The target is a transcriptional repressor from an Oscillospiraceae bacterium.

Target sequence: MPVYMTKQRRLLMDFFEDHPDRLFSAVEIAENLSRANISISAVYRNLNAFLEKGLIDCVTKDGVREKYYRFLLSEECRSSIHLTCTCCNRSFHLDADKTDSIVRGALKNSGFSIDTSKSVLYGRCEKCK

Starting minibinder sequence: SEEEANQAILALWKWFLEELKENFKELKGDKEGLRELAEEYKELYKRVKRIKKKRPGMKEAAQEYLKEIKRGLKEVEKNA

Backbone model:
Amino acid sequence: MPVYMTKQRRLLMDFFEDHPDRLFSAVEIAENLSRANISISAVYRNLNAFLEKGLIDCVTKDGVREKYYRFLLSEECRSSIHLTCTCCNRSFHLDADKTDSIVRGALKNSGFSIDTSKSVLYGRCEKCK
Amino acid sequence: SEEEANQAILALWKWFLEELKENFKELKGDKEGLRELAEEYKELYKRVKRIKKKRPGMKEAAQEYLKEIKRGLKEVEKNA
């Protein structure tokens, strides 16, 4: 692998380390790395490498084409419903018990099967409420 | 959680350090490429050192990585 690609991956790694709890689009990531002259296409290429290694995750919202990327914290985190603060953009996940309660309730009461790995709830975190 | 973020950061460090070591193997004989690789090792060292201070739960793991990064850097510089 060329050293310039190694540098690009280091910069992306540093970015995710600084924002371990947050969702970002590729455009937002590219903006944060703009001083390093990394093109948007290079950002997508390196994000795909991180996805393939299971180091980050990708989510989409209904009716929105743009994909958002987040630091993949654990297997339990991957299977949990995520909470995103609309004020500070920090991301959290429900523990297994609370996720299970929501999933069972939706199925039992409405016949709806929630895809937890693709589900995000929006609200205000404790610091921002 | 803080611990989950710490584990994810460790996974990134492990992966990236493996990439640096593979680059070293590929760049033997390329003195300019080795100088560029040495800069990447130095930048990783600075980053791990900052995270060590920022995240107390990562202190021991960061110390082990700093030792390994420094050893790798010395090998790269020896060949550059």

All structures here are predictions, and the outcomes drawn from them are likewise computed rather than measured.

## R47Y

What happens when tyrosine replaces R47 in the binder's second helix? Predicted affinity is far lower with R47Y. The arginine forms salt bridges with the target's D14 and E17, whereas the tyrosine design cannot be placed reliably. A neutral ring is probably a poor substitute for a positive charge beside these two acids.

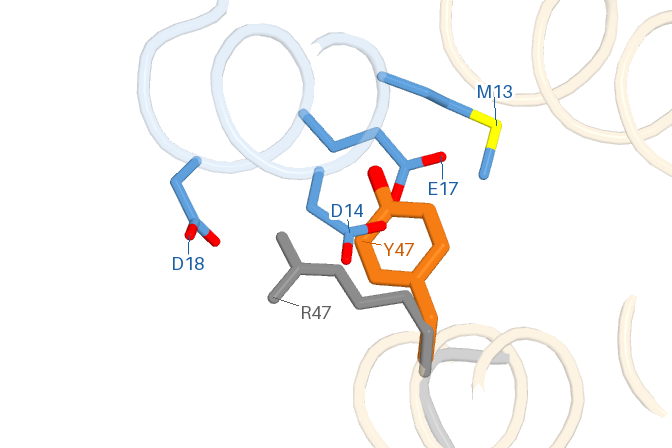
R47Y overlaid on the parent's pose, with the old side chain in gray, the new one in orange and target residues M13, D14, E17 and D18 in blue. In every panel, a dashed line is a polar contact in that particular model; the text counts only contacts that most of the models share.

## F16R

How does arginine fare at position 16, in the binder's first helix? F16R is computed to be unfavorable. Phenylalanine rests against the target's R9, R10 and M13. Arginine keeps only M13, adding salt bridges to target D14 and E17. Even with extra packing from binder W15 and E40, the new charge pairs apparently fail to repay the loss of the ring.

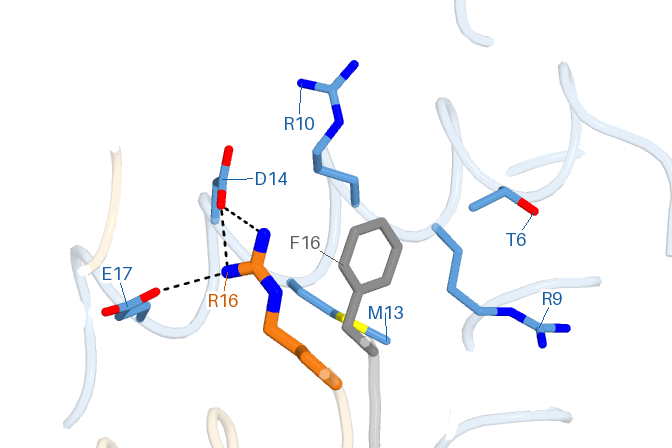
F16R among target residues R9, R10, M13, D14 and E17.

## E40H

Can histidine stand in for E40 on the binder's second helix? The modelled interface deteriorates sharply with E40H. Glutamate lies along the target's K7 and R10 and makes a salt bridge with R10. Histidine is usually uncharged, which may explain why this design finds no convincing binding position.

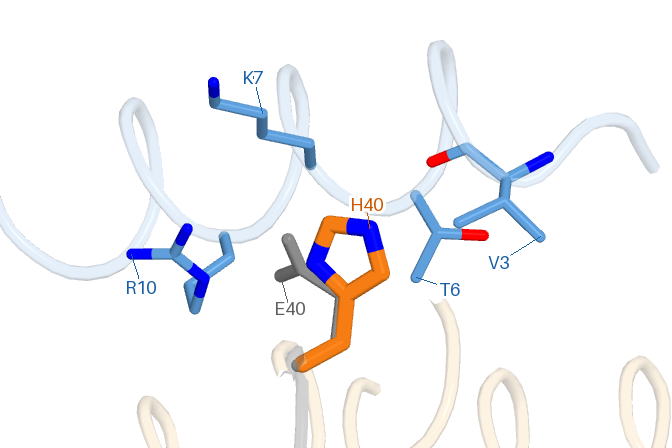
E40H superimposed on the parent's pose, near target V3, T6, K7 and R10.

## F16E

What about an acid at binder position 16? F16E is computed to be strongly unfavorable, and the prediction no longer settles on a bound arrangement. The target's R9 and R10 might look like partners for glutamate, but arginines also have hydrocarbon stems. Together with target M13, these seem to offer a surface better suited to phenylalanine.

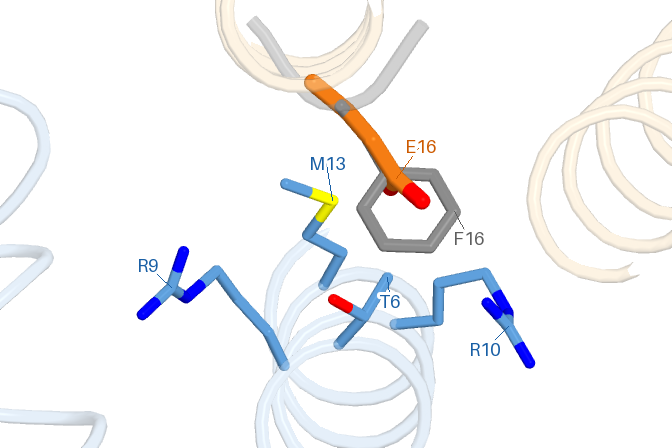
F16E beside the target's T6, R9, R10 and M13.

## F16Y

Does adding just a hydroxyl to the binder's F16 matter? Predicted affinity is lower with F16Y. Tyrosine retains the ring that meets target R9, R10 and M13, yet the binder's placement becomes uncertain. The site may lack room or a partner for the hydroxyl, though the contacts cannot settle this.

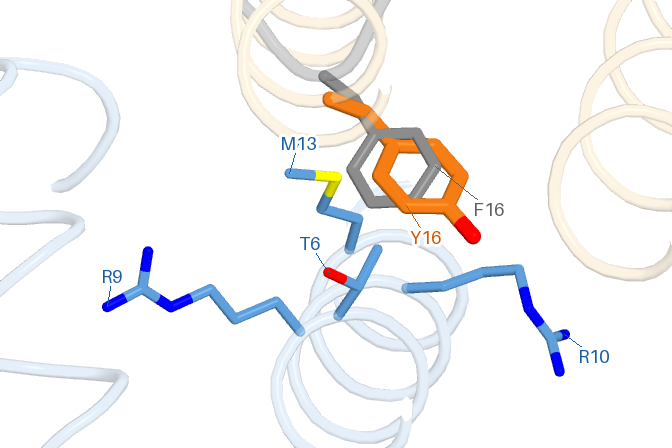
F16Y with target T6, R9, R10 and M13.

## E19S

What does serine do in place of E19 on the binder's first helix? The modelled interface improves, and the E19S design becomes the parent. Glutamate's contact with target M1 and salt bridge to R9 give way to a hydrogen bond with R9.

Elsewhere, binder N23 gains a hydrogen bond to the target's M1 backbone, binder R47 reaches target M13, and binder I9 takes over from A8 against target L73. The benefit may come from this wider adjustment.

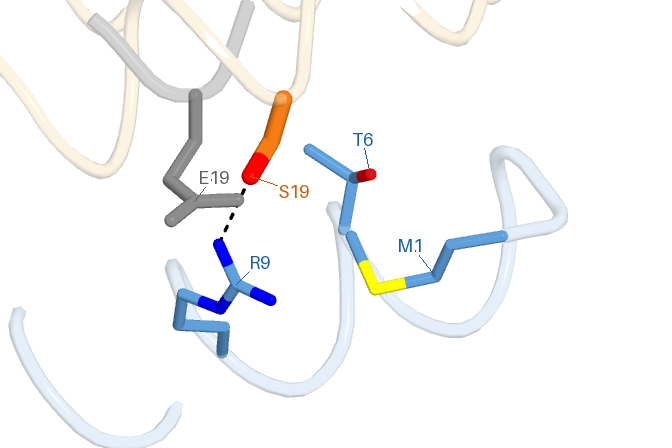
E19S next to target M1, T6 and R9.

## L12E+E40Y

How does the new parent take L12E+E40Y, one substitution in each helix? Its predicted affinity becomes much lower, and no dependable complex emerges. In the parent, L12 sits against the target's hydrophobic M13 and L55, while E40 pairs with target R10. Putting charge into the first site or removing it from the second could each be costly, and this design cannot separate them.

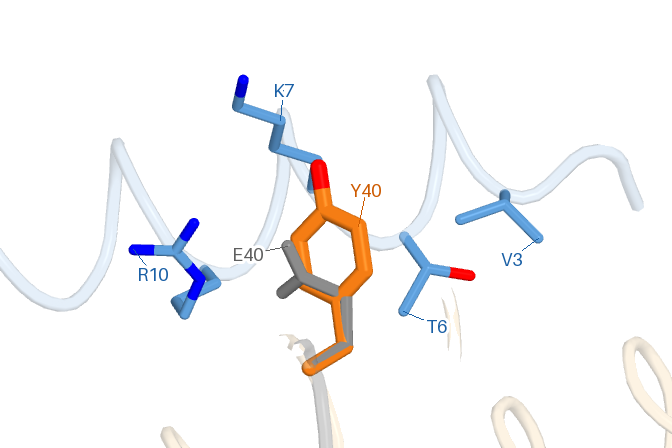
E40Y from the double substitution, laid onto the parent's pose near target V3, T6, K7 and R10.

## W15E

Can glutamate replace the tryptophan at position 15 of the binder's first helix? W15E makes the modelled interface deteriorate severely. The parent's indole spreads across target R9, A49, F50, K53 and L55, and without it the binding geometry is unresolved. A small, charged side chain probably cannot cover this largely nonpolar surface, despite the basic residues nearby.

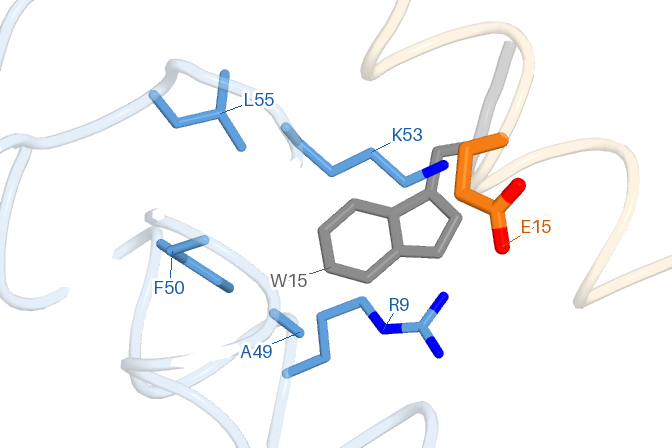
W15E on the parent's pose, with target R9, A49, F50, K53 and L55.

## L27V

What comes of shortening L27, in the loop between the binder's helices? Predicted affinity is about the same with L27V. Leucine leans on the target's V3, while valine only grazes it, suggesting that close packing from this position contributes little. The parent keeps its leucine.

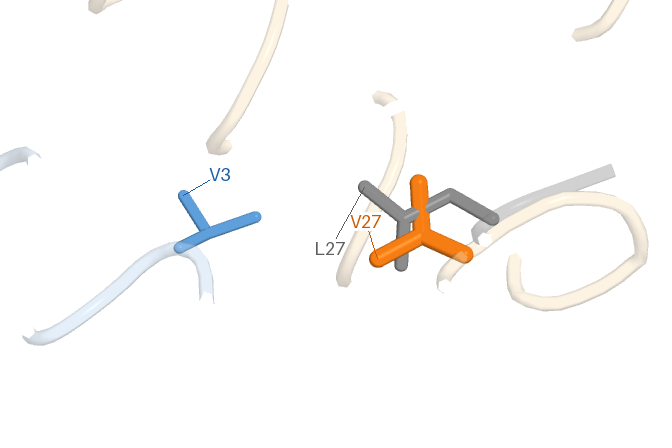
L27V alongside the target's V3.

## E40D

Is aspartate interchangeable with glutamate at binder position 40? E40D is computed to be highly unfavorable, leaving the binder without a well-defined place on the target. The charge is preserved, but the side chain is one carbon shorter. That extra reach may be what lets glutamate both lie along target K7 and R10 and form its salt bridge.

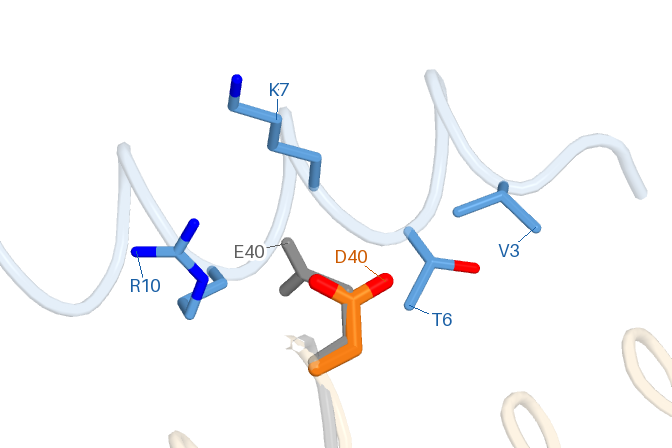
E40D overlaid on the parent's pose beside target V3, T6, K7 and R10.

## E26L

How does leucine do at position 26, at the end of the binder's first helix? With E26L, predicted affinity is far lower. Glutamate hydrogen-bonds to the backbone of the target's M1, which a leucine side chain cannot do, and the new design yields no trustworthy docking. This polar contact may secure one end of the interface.

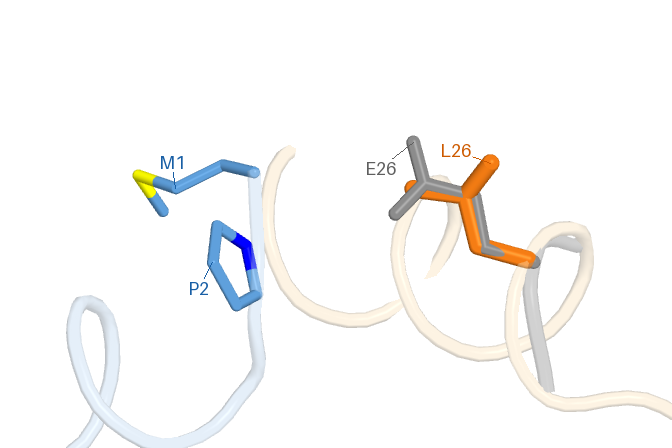
E26L placed on the parent's pose, next to target M1 and P2.

## E40Q

What if binder position 40 keeps its length but drops its charge? The modelled interface deteriorates greatly with E40Q, and the binder's orientation is left in doubt. Glutamine can form hydrogen bonds but cannot reproduce the salt bridge to target R10. Taken with E40H and E40D, this suggests that the site needs both negative charge and reach.

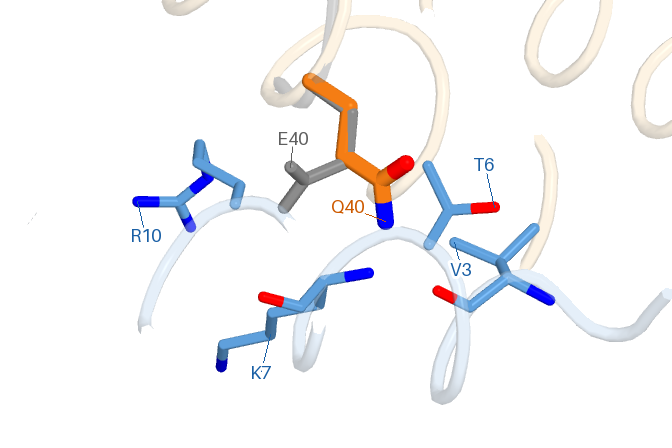
E40Q superimposed on the parent's pose, with target V3, T6, K7 and R10.

## W15F+I51Y

What follows from a smaller ring in the binder's first helix and a new ring in its second? W15F+I51Y is computed to be favorable, and both substitutions join E19S in the parent. F15 keeps tryptophan's contacts with target R9, F50, K53 and L55, giving up A49. Where I51 has no lasting contact, Y51 rests on target E17 and hydrogen-bonds to it.

Binder F16 also reaches target F50, and the binder's S1 backbone bonds to target E75, while binder S19 loses its bond to target R9. Either substitution, or both, could account for the gain.

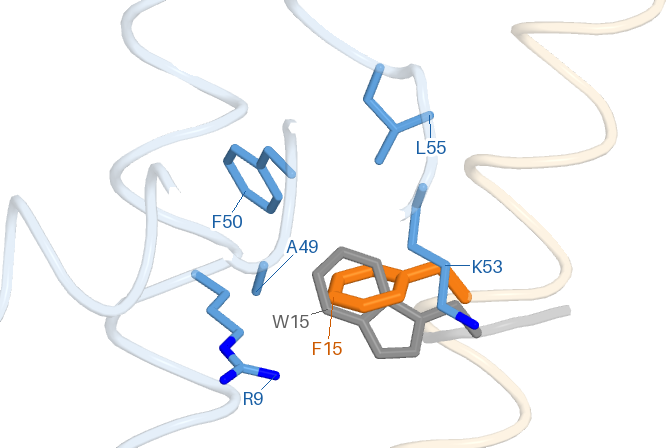
W15F from the double substitution, among target R9, A49, F50, K53 and L55.

## W13R

Does arginine at position 13 of the binder's first helix make a difference? W13R leaves predicted affinity essentially unchanged and is not carried forward. Tryptophan has no consistent partner on the target, whereas arginine touches target M13 and forms salt bridges with D14 and E17.

Binder A8, I9 and L12 also meet target F71. However, binder R50 loses its salt bridge to target E17, and binder F16 and L37 each lose some packing. The gains and losses may simply cancel.

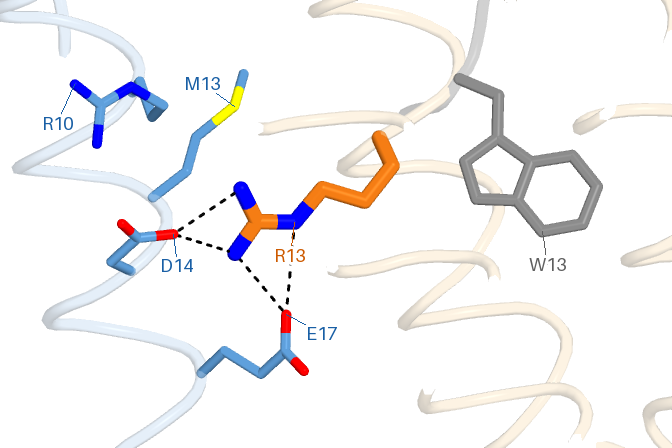
W13R near the target's R10, M13, D14 and E17.

## L12M

How does methionine compare with leucine at binder position 12? Predicted affinity is higher with L12M, which is added to the parent. Methionine preserves the contacts with target M13 and L55 and extends to L73, although the bond from binder S1 to target E75 disappears. A longer, flexible hydrophobic chain plausibly fits this nonpolar patch more closely.

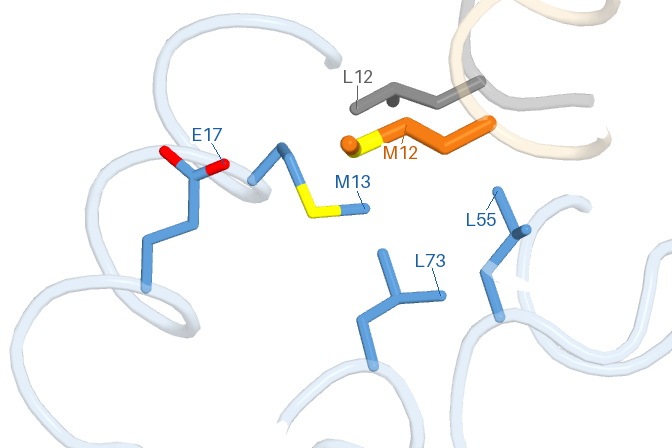
L12M with target M13, E17, L55 and L73.

## A5P

What does proline do at position 5, just before the binder's first helix? The modelled interface improves with A5P, and the substitution is kept. Alanine only brushes target E75 and R78, and proline has no persistent contact, so direct interactions do not explain the result.

New hydrogen bonds run from binder N6 to the backbone of target L73, and from binder R47 to that of target R10. Proline may help indirectly by restricting the binder's backbone.

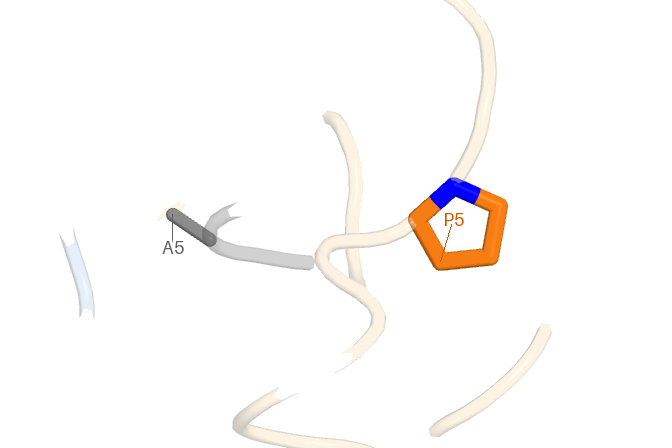
A5P with the earlier binder laid onto the new pose, and no target residue near enough to draw.

## What the predictions favor

The best design combines A5P+L12M+W15F+E19S+I51Y. Its predicted affinity is far higher than the starting design's, and its interface is modelled with confidence.

Final sequence: SEEEPNQAILAMWKFFLESLKENFKELKGDKEGLRELAEEYKELYKRVKRYKKKRPGMKEAAQEYLKEIKRGLKEVEKNA

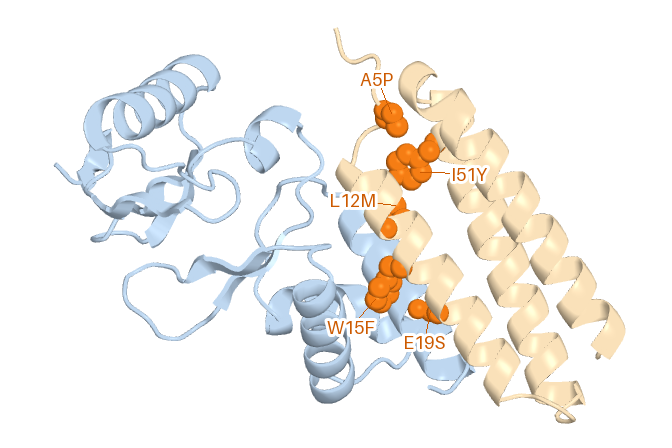
The whole final complex, with the target in pale blue, the binder in pale orange and side chains that differ from the start as orange spheres.

The predictions favor a hydrophobic face on the binder's first helix. In the final model, I9 meets target L73, M12 lies on target M13 and F71, F15 covers target R9, F50, K53 and L55, and F16 rests on target R9, R10, M13 and F50. Flexible methionine suits position 12, an aromatic ring suits 15, and phenylalanine outperforms every alternative tried at 16.

Around that face, they favor well-placed polar groups: glutamate at binder position 40 for target R10, arginine at 47 for target D14 and E17, and glutamate at 26 for the target's M1 backbone. Serine at binder position 19 and proline at 5 are also favored, as is tyrosine at 51 when introduced with F15.

The models argue against acids at binder positions 15 and 16, a shorter or neutral side chain at 40, leucine at 26 and tyrosine at 47. Extra salt bridges alone do not guarantee higher predicted affinity, especially when they cost aromatic packing.